# Substitutions in a minibinder against ribosomal protein eL31

The target is large ribosomal subunit protein eL31 from Percomorphaceae.

Target sequence: MAPTKKGEKKKGRSAINEVVTREYTINVHKRIHGVGFKKRAPRAIKEIRKFAVKEMGTPDVRIDTRLNKAVWSKGVRNVPYRIRVRLSRKRNEDEDSPNKLYTLVTYVPVTTCKGLQTVNVDEN

Starting binder sequence: PSLEDLVFELFYRIMYVAFRLEDGLESPEALKEILRNAIREFIRKARGFSREEVIERLELFAESFDEPEIIEVLNEAIAELQ

Computed backbone of the complex, before any changes:
């Protein structure tokens, strides 16, 4: 996955190694189907993390506190059906980390996710 | 800060312990100590709320997570409050 604009990718490996930011709508409800009510919020956050690993290719994923709050804010049972997120692949400052890049997942507050598509967001 | 604000802060910290346990790159005992410290801080900040409410929130967390290490530390803290 490229950090870049659609149709403007170098080689696939360089796209994985580049800083990129994209906004996505995650179908949380589908990903937690069948999960016991009391366990839904932690599972939802774990599923969001898995989504970020898959989309950004980095095993190091960090969930912003506001996203965590958006998932938990209505109680453990009332996890949002869909949530708008911004996935930012960034350079890891910690030289001891086995990964040079990490992905930060942040919350994008929107009134509705209807009709929103995956978009690239410019970032330095 | 409301009790719910404190509960959310603890939830956030528990989630990162859960991630680090899943990653398997750190000692489970070190991660449990990090969690104990987070729970101690939560309890200290929650001194102005009823003990029953604090216990109820810790019990909810113990039911909400699957990791044995997390459940064990939560149950230790609940037992100390009772």

All structures and outcomes here are computed predictions, and none has been tested by experiment.

## Design 1: Alanine in place of Val7, serine in place of Ala18

These two substitutions in the binder's first helix are expected to enhance affinity over the starting design. Position 7 only grazes target Trp72 with either side chain. Ser18, however, turns a marginal contact with target Lys46 into a hydrogen bond, while binder Met15 stops packing against that lysine. A hydroxyl suits the lysine's amino group and may explain the gain, although neither substitution is tested alone. This design becomes the incumbent, the best so far, on which the next is built and against which it is judged.

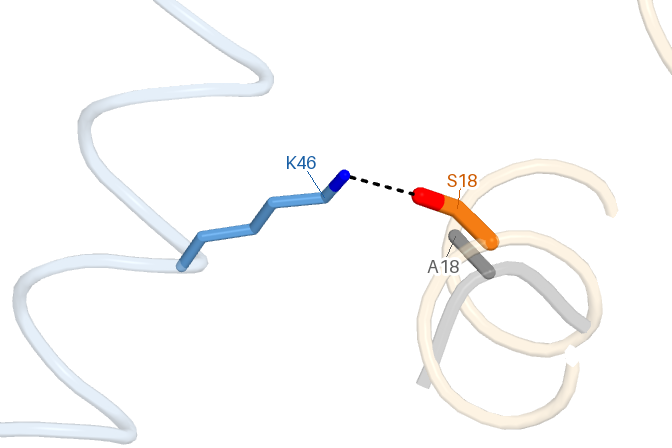
Serine (orange) in place of binder Ala18 (gray), with target Lys46 (blue). Each close-up shows one of several predicted models, with close polar atoms joined by dashes; the text follows the consensus of the predictions, so the two can differ.

## Design 2: Glutamate in place of Phe11, aspartate in place of Phe19

The pair is expected to reduce affinity sharply. In the incumbent, Phe11 rests against target Pro42, Ile45 and Trp72, and binder Phe19 against target Ile45, Lys46, Arg49 and Ile63. The variant has no reliable binding pose, probably because carboxylates are costly to bury against the nonpolar surfaces those rings covered.

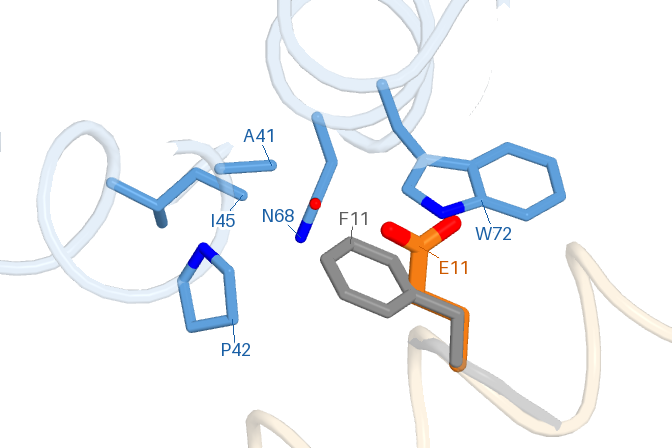
Glutamate in place of binder Phe11, overlaid on the earlier pose, with target Pro42, Ile45 and Trp72.

## Design 3: Tryptophan in place of Phe11, glutamine in place of Phe19, tyrosine in place of Asp23

A large reduction in affinity is expected. Binder Trp11 reaches target Val76 and hydrogen-bonds to target Asn68, but loses target Ile45. Gln19 keeps only target Arg49 among the old ring's partners, and Tyr23 gives up the salt bridge to that arginine. The lost nonpolar packing and charge pairing plausibly outweigh the new contacts.

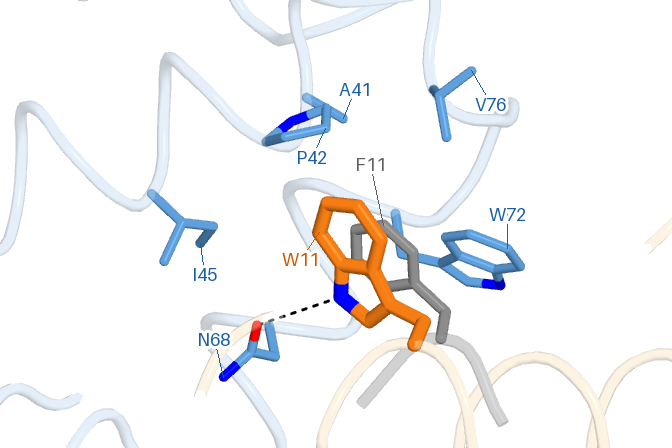
Tryptophan in place of binder Phe11, with target Ile45, Asn68, Trp72 and Val76.

## Design 4: Arginine in place of Glu4, asparagine in place of Tyr16, tyrosine in place of Phe61

This combination is expected to enhance affinity. Where Glu4 only brushed target Trp72, Arg4 lies against it and hydrogen-bonds to the backbone of target Ser73. Arginine's flat, positive tip suits an aromatic neighbor, making it a plausible but unproven source of the gain. In the binder, position 16 has no persistent contact before or after, Tyr61 eases away from target Trp72, and Tyr12 loses its hydrogen bond to the backbone of target Ile63. All three substitutions pass into the new incumbent.

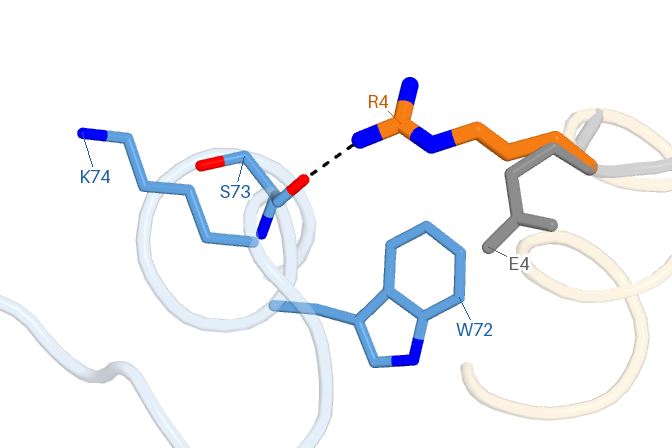
Arginine in place of binder Glu4, with target Trp72, Ser73 and Lys74.

## Design 5: Serine in place of Met15, arginine in place of Asp23, phenylalanine in place of Ser64

Affinity is expected to fall steeply, and the binder cannot be placed with confidence. In the incumbent, Met15 covers target Pro42 and Ile45, Asp23 pairs with target Arg49, and Ser64 hydrogen-bonds to the backbone of target Lys38. Each substitution could hurt: the first removes nonpolar bulk, the second brings like charges together, and the third exchanges a small hydrogen-bonding group for a large ring.

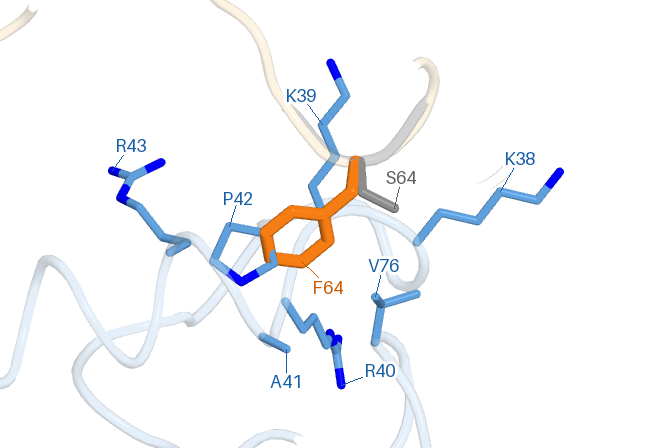
Phenylalanine in place of binder Ser64, overlaid on the earlier pose, with target Lys38, Lys39 and Pro42.

## Design 6: Tyrosine in place of Phe11, leucine in place of Met15

Together these are expected to reduce affinity greatly, and no dependable pose emerges. Both original side chains pack against target Pro42 and Ile45. The substitutions are chemically conservative, so this patch may be sensitive to an added hydroxyl, to a branched chain replacing flexible methionine, or to both.

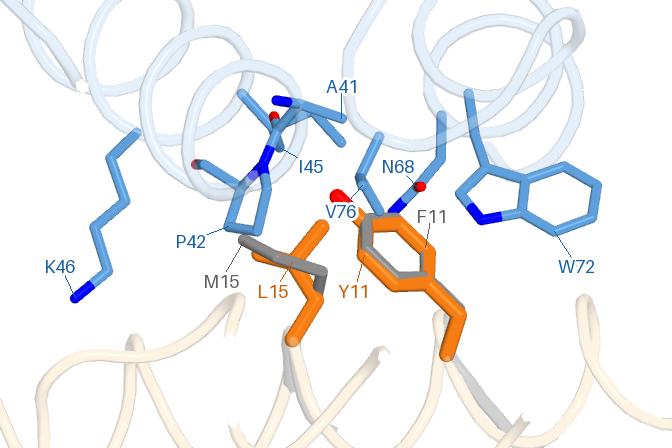
Tyrosine in place of binder Phe11 and leucine in place of Met15, overlaid on the earlier pose, with target Pro42, Ile45 and Trp72.

## Design 7: Aspartate in place of Arg4, phenylalanine in place of Tyr61, asparagine in place of Asp66

The expected result is much lower affinity, with no trustworthy pose. Short, negative Asp4 is unlikely to reproduce arginine's contacts with target Trp72 and Ser73, and neutral Asn66 cannot keep the salt bridge to target Lys39. Binder position 61 merely returns to its starting residue and seems a less likely cause.

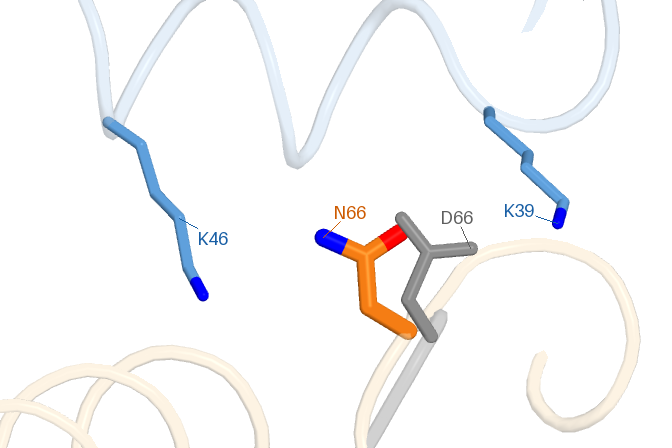
Asparagine in place of binder Asp66, overlaid on the earlier pose, with target Lys39 and Lys46.

## Design 8: Isoleucine in place of Phe11, tryptophan in place of Phe19, proline in place of Asp66

These substitutions are expected to reduce affinity. The incumbent's Phe11 spans target Ala41, Pro42, Ile45, Asn68 and Trp72, whereas the shorter Ile11 reaches only the last. Binder Trp19 retains most of the old ring's partners, but Pro66 forfeits the salt bridge to target Lys39, and binder Glu22 loses its bridge to target Arg49. New contacts, including binder Met15 against target Trp72, apparently do not compensate.

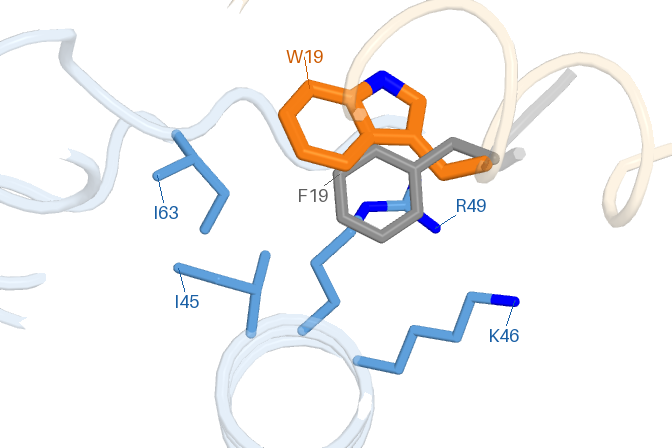
Tryptophan in place of binder Phe19, with target Ile45, Lys46, Arg49 and Ile63.

## Design 9: Isoleucine in place of both Phe8 and Phe11, tryptophan in place of Phe19

Here the expected reduction in affinity is large. Binder Ile11 and Trp19 behave as in the previous design, while Ile8 keeps target Lys69 and Trp72 but loses target Asn68. Binder Arg4 also stops packing against target Trp72. Removing two neighboring rings may leave too little bulk against this target helix, even with binder Asp66 retained.

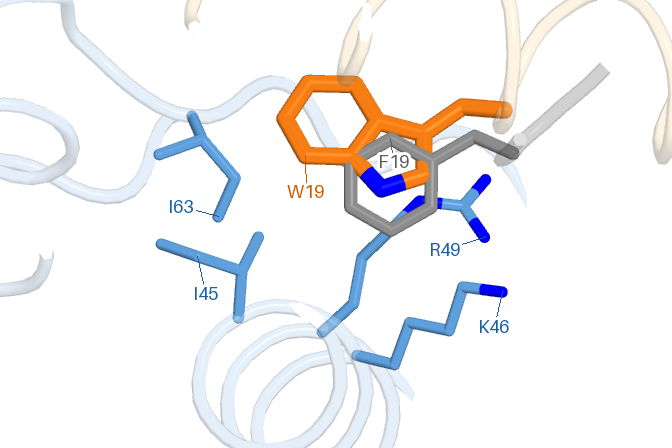
Tryptophan in place of binder Phe19, shown with target Ile45, Lys46, Arg49 and Ile63.

## Design 10: Tryptophan in place of Phe11, glutamate in place of Ser64

This pair is expected to reduce affinity severely, leaving the binder's placement uncertain. Tryptophan may fit poorly where phenylalanine lay between target Pro42 and Trp72. Glutamate is longer than serine and cannot donate a hydrogen bond, so it may also disrupt the link to the backbone of target Lys38.

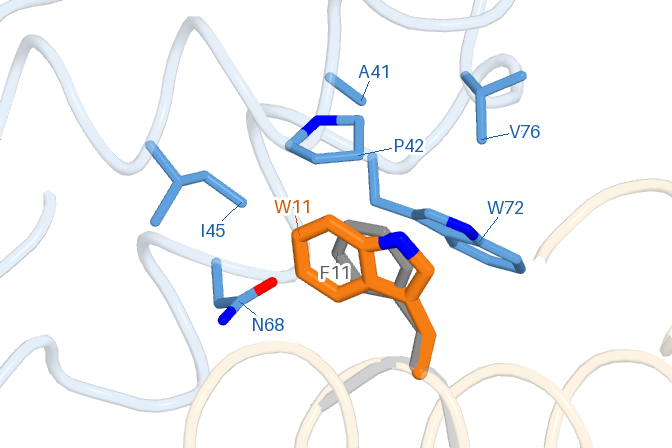
Tryptophan in place of binder Phe11, overlaid on the earlier pose, with target Pro42, Ile45 and Trp72.

## Design 11: Leucine in place of Met15, serine in place of Arg57, glutamine in place of Ser64

Much weaker affinity is expected, and no convincing pose is found. Binder Arg57 only skims target Trp72, so suspicion falls on the other two positions. Leucine may not match methionine's fit against target Pro42 and Ile45, and glutamine may be too long to bond to the backbone of target Lys38 as serine does.

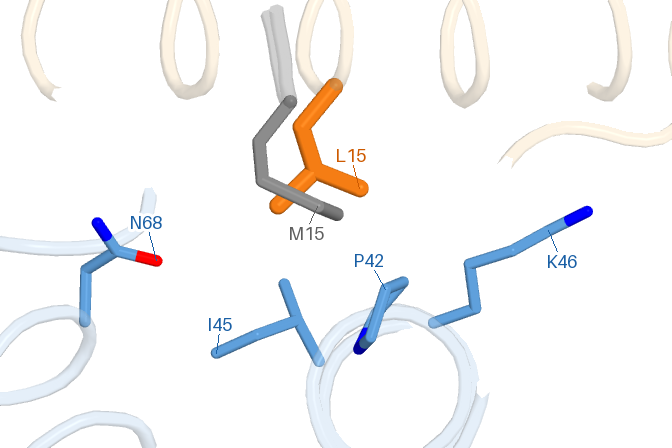
Leucine in place of binder Met15, with target Pro42, Ile45, Lys46 and Asn68.

## Design 12: Glutamate in place of Asp5, proline in place of Phe8, isoleucine in place of Phe11

A reduction in affinity is expected. Glu5 loses a faint contact with target Lys69, Pro8 only grazes target Asn68 and Lys69, and Ile11 again holds only target Trp72. Proline may also distort the first helix, which would fit binder Arg4 losing its hold on target Trp72 and Ser73. Binder Met15 and Tyr61 gain packing against that tryptophan, evidently without making up the difference.

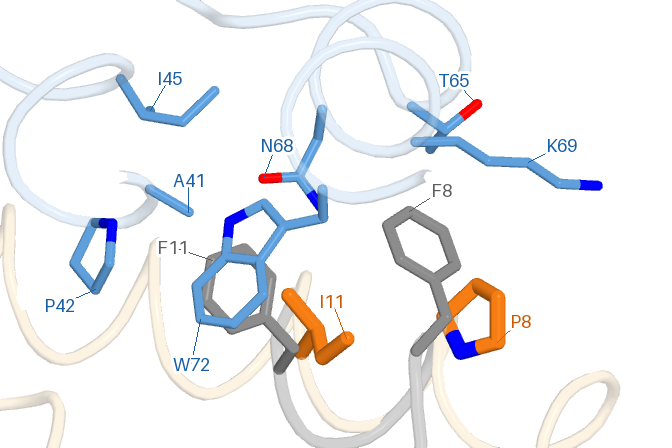
Isoleucine in place of binder Phe11 and proline in place of Phe8, with target Pro42, Asn68, Lys69 and Trp72.

## Design 13: Tyrosine in place of Ala7, glutamate in place of Phe19, glutamine in place of Asp66

The three are expected to reduce affinity drastically, and the pose is unresolved. Binder Ala7 packs against target Trp72 in the incumbent, so tyrosine may crowd it. Glu19 would bring charge near target Ile45 and Ile63, while Gln66 removes the charge that pairs with target Lys39. Any of these could contribute.

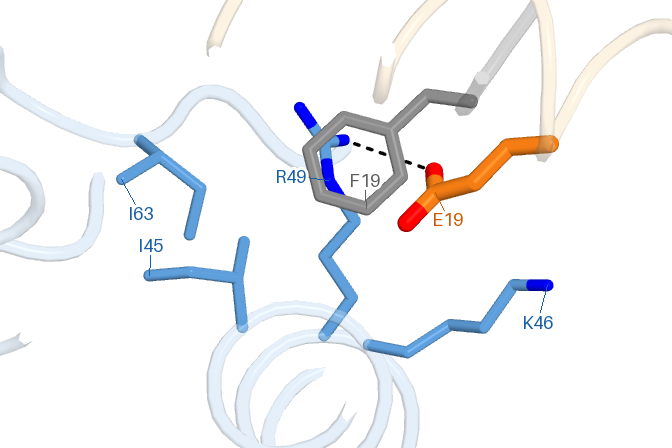
Glutamate in place of binder Phe19, with target Ile45, Lys46, Arg49 and Ile63.

## Design 14: Threonine in place of Ile14, leucine in place of Phe19, valine in place of Ile78

Enhanced affinity is expected from this set. Binder positions 14, in the first helix, and 78, in the fourth, make no lasting target contact before or after. Leu19 has fewer partners than phenylalanine, engaging target Arg49 through packing and a backbone hydrogen bond. Meanwhile binder Phe11 gains target Val76, and binder Met15 and Glu22 pack against target Lys46. A smaller nonpolar residue may let the helix settle more closely, though the other two substitutions could also matter. This design becomes the incumbent.

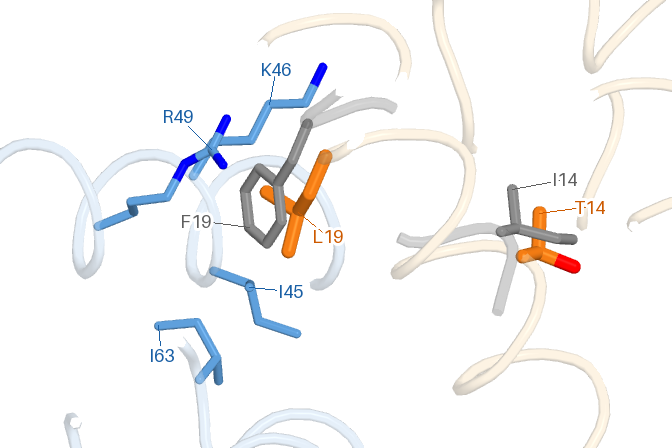
Leucine in place of binder Phe19 and threonine in place of Ile14, with target Ile45, Lys46, Arg49 and Ile63.

## Design 15: Lysine in place of Leu25, glutamate in place of Ile34, aspartate in place of Glu56

Affinity is expected to stay about the same. These positions lie in a loop, the second helix and the third helix, respectively, and none engages the target steadily in either form. Binder Glu63 gains a backbone hydrogen bond with target Lys39 to no evident benefit, and the incumbent stands.

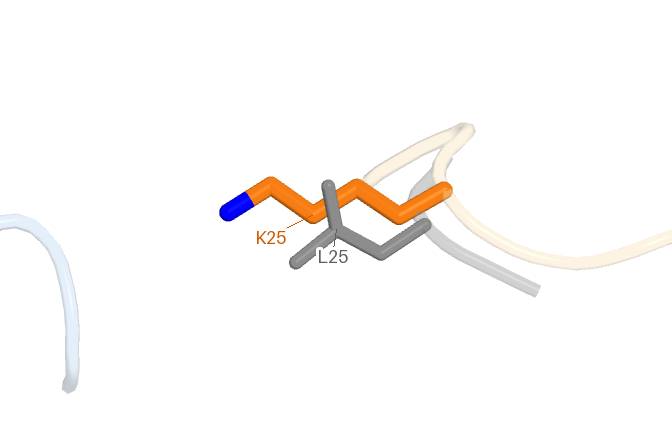
Lysine in place of binder Leu25, with no target residue near enough to show.

## Design 16: Methionine in place of Glu9, glutamine in place of Glu52

These substitutions are expected to reduce affinity sharply, and the variant has no reliable pose. Neither glutamate, in the binder's first and third helices, holds a steady target contact, so the interface contacts do not explain the result.

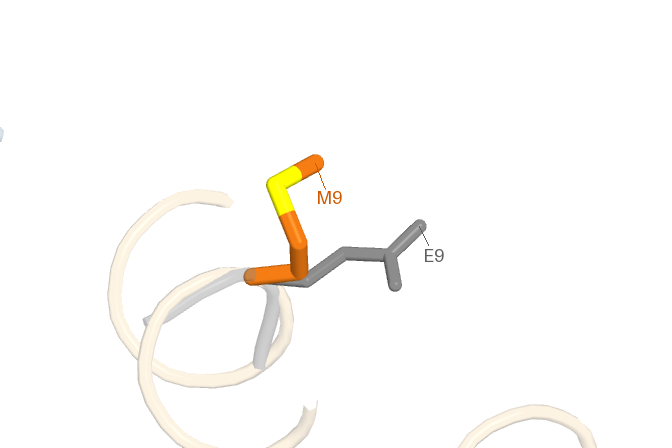
Methionine in place of binder Glu9, overlaid on the earlier pose, with no target residue near enough to show.

## Design 17: Aspartate in place of Phe8, histidine in place of Phe11, tryptophan in place of Glu22

A steep drop in affinity is expected, with no well-defined placement. The incumbent's two phenylalanines share target Asn68 and Trp72, and more polar residues probably replace their packing poorly. Trp22 also cannot form glutamate's salt bridge to target Arg49.

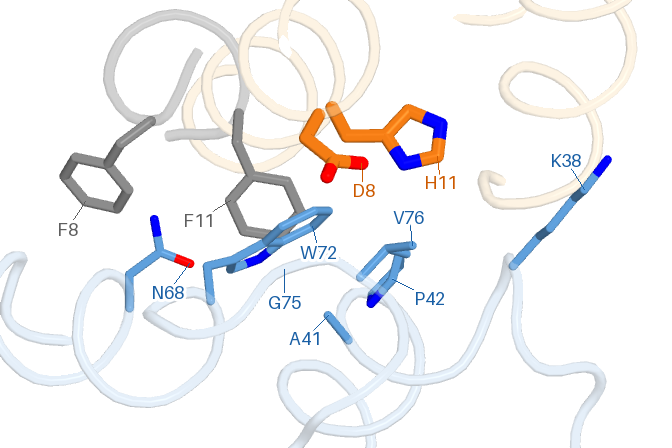
Histidine in place of binder Phe11 and aspartate in place of Phe8, with target Pro42, Asn68, Trp72 and Val76.

## Design 18: Tyrosine in place of Phe11, glutamine in place of Tyr12

The pair is expected to reduce affinity. Both new side chains hydrogen-bond to target Asn68, and Gln12 preserves the old contacts with target Thr65. Tyr11, however, keeps its packing only with target Pro42 and Trp72, giving up target Ala41, Ile45 and Val76. The added hydrogen bonds seem a poor exchange for that nonpolar contact.

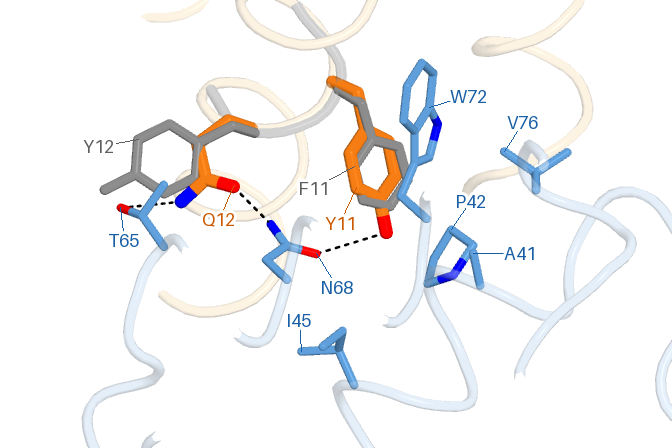
Tyrosine in place of binder Phe11 and glutamine in place of Tyr12, with target Pro42, Thr65, Asn68 and Trp72.

## Design 19: Lysine in place of Leu25, arginine in place of Glu53

No appreciable change in affinity is expected. Neither original residue has a persistent target contact. Binder Lys25 just brushes target Asn99 from its loop, and Arg53, in the binder's third helix, finds no steady partner. The incumbent is retained.

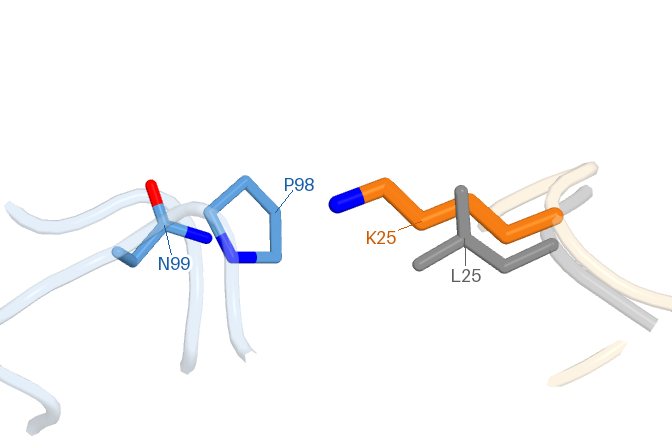
Lysine in place of binder Leu25, with target Pro98 and Asn99.

## The final design

Design 14 is the best overall, with much higher predicted affinity than the starting binder. It combines Ala7 and Ser18 from design 1 and Arg4, Asn16 and Tyr61 from design 4 with its own Thr14, Leu19 and Val78.

Final binder sequence: PSLRDLAFELFYRTMNVSLRLEDGLESPEALKEILRNAIREFIRKARGFSREEVIERLELYAESFDEPEIIEVLNEAVAELQ

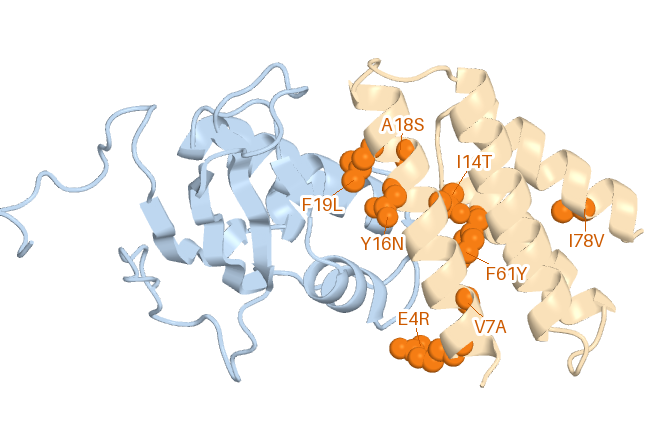
The final complex, with the target pale blue, the binder pale orange and side chains that differ from the start as orange spheres.

## What eL31 wants from a binder

The predictions favor a nonpolar center on the binder's first helix. Phe11 spans the target patch around Pro42, Ile45, Trp72 and Val76, flanked by binder Phe8 and flexible Met15. Every design that replaces one of these three fares worse, although always with other substitutions present. The favored design has small Ala7 beside target Trp72 and medium-sized, nonpolar Leu19 beside target Arg49.

Around this center, the predictions favor polar partners for a largely positive rim. Binder Glu22 and Asp23 pair with target Arg49, binder Glu63 with target Lys38, binder Asp66 with target Lys39 and Arg43, and binder Glu67 with target Lys46. Binder Arg4 and Ser64 hydrogen-bond to the target backbone, while binder Tyr12 and Ser18 bond to target Thr65 and Lys46, respectively.

The predictions disfavor acidic residues at binder positions 8, 11 and 19, larger side chains at 64, loss of the rim's salt bridges, and hydrogen bonds gained at the expense of central packing. Positions without target contacts often tolerate substitution, but cannot be assumed to.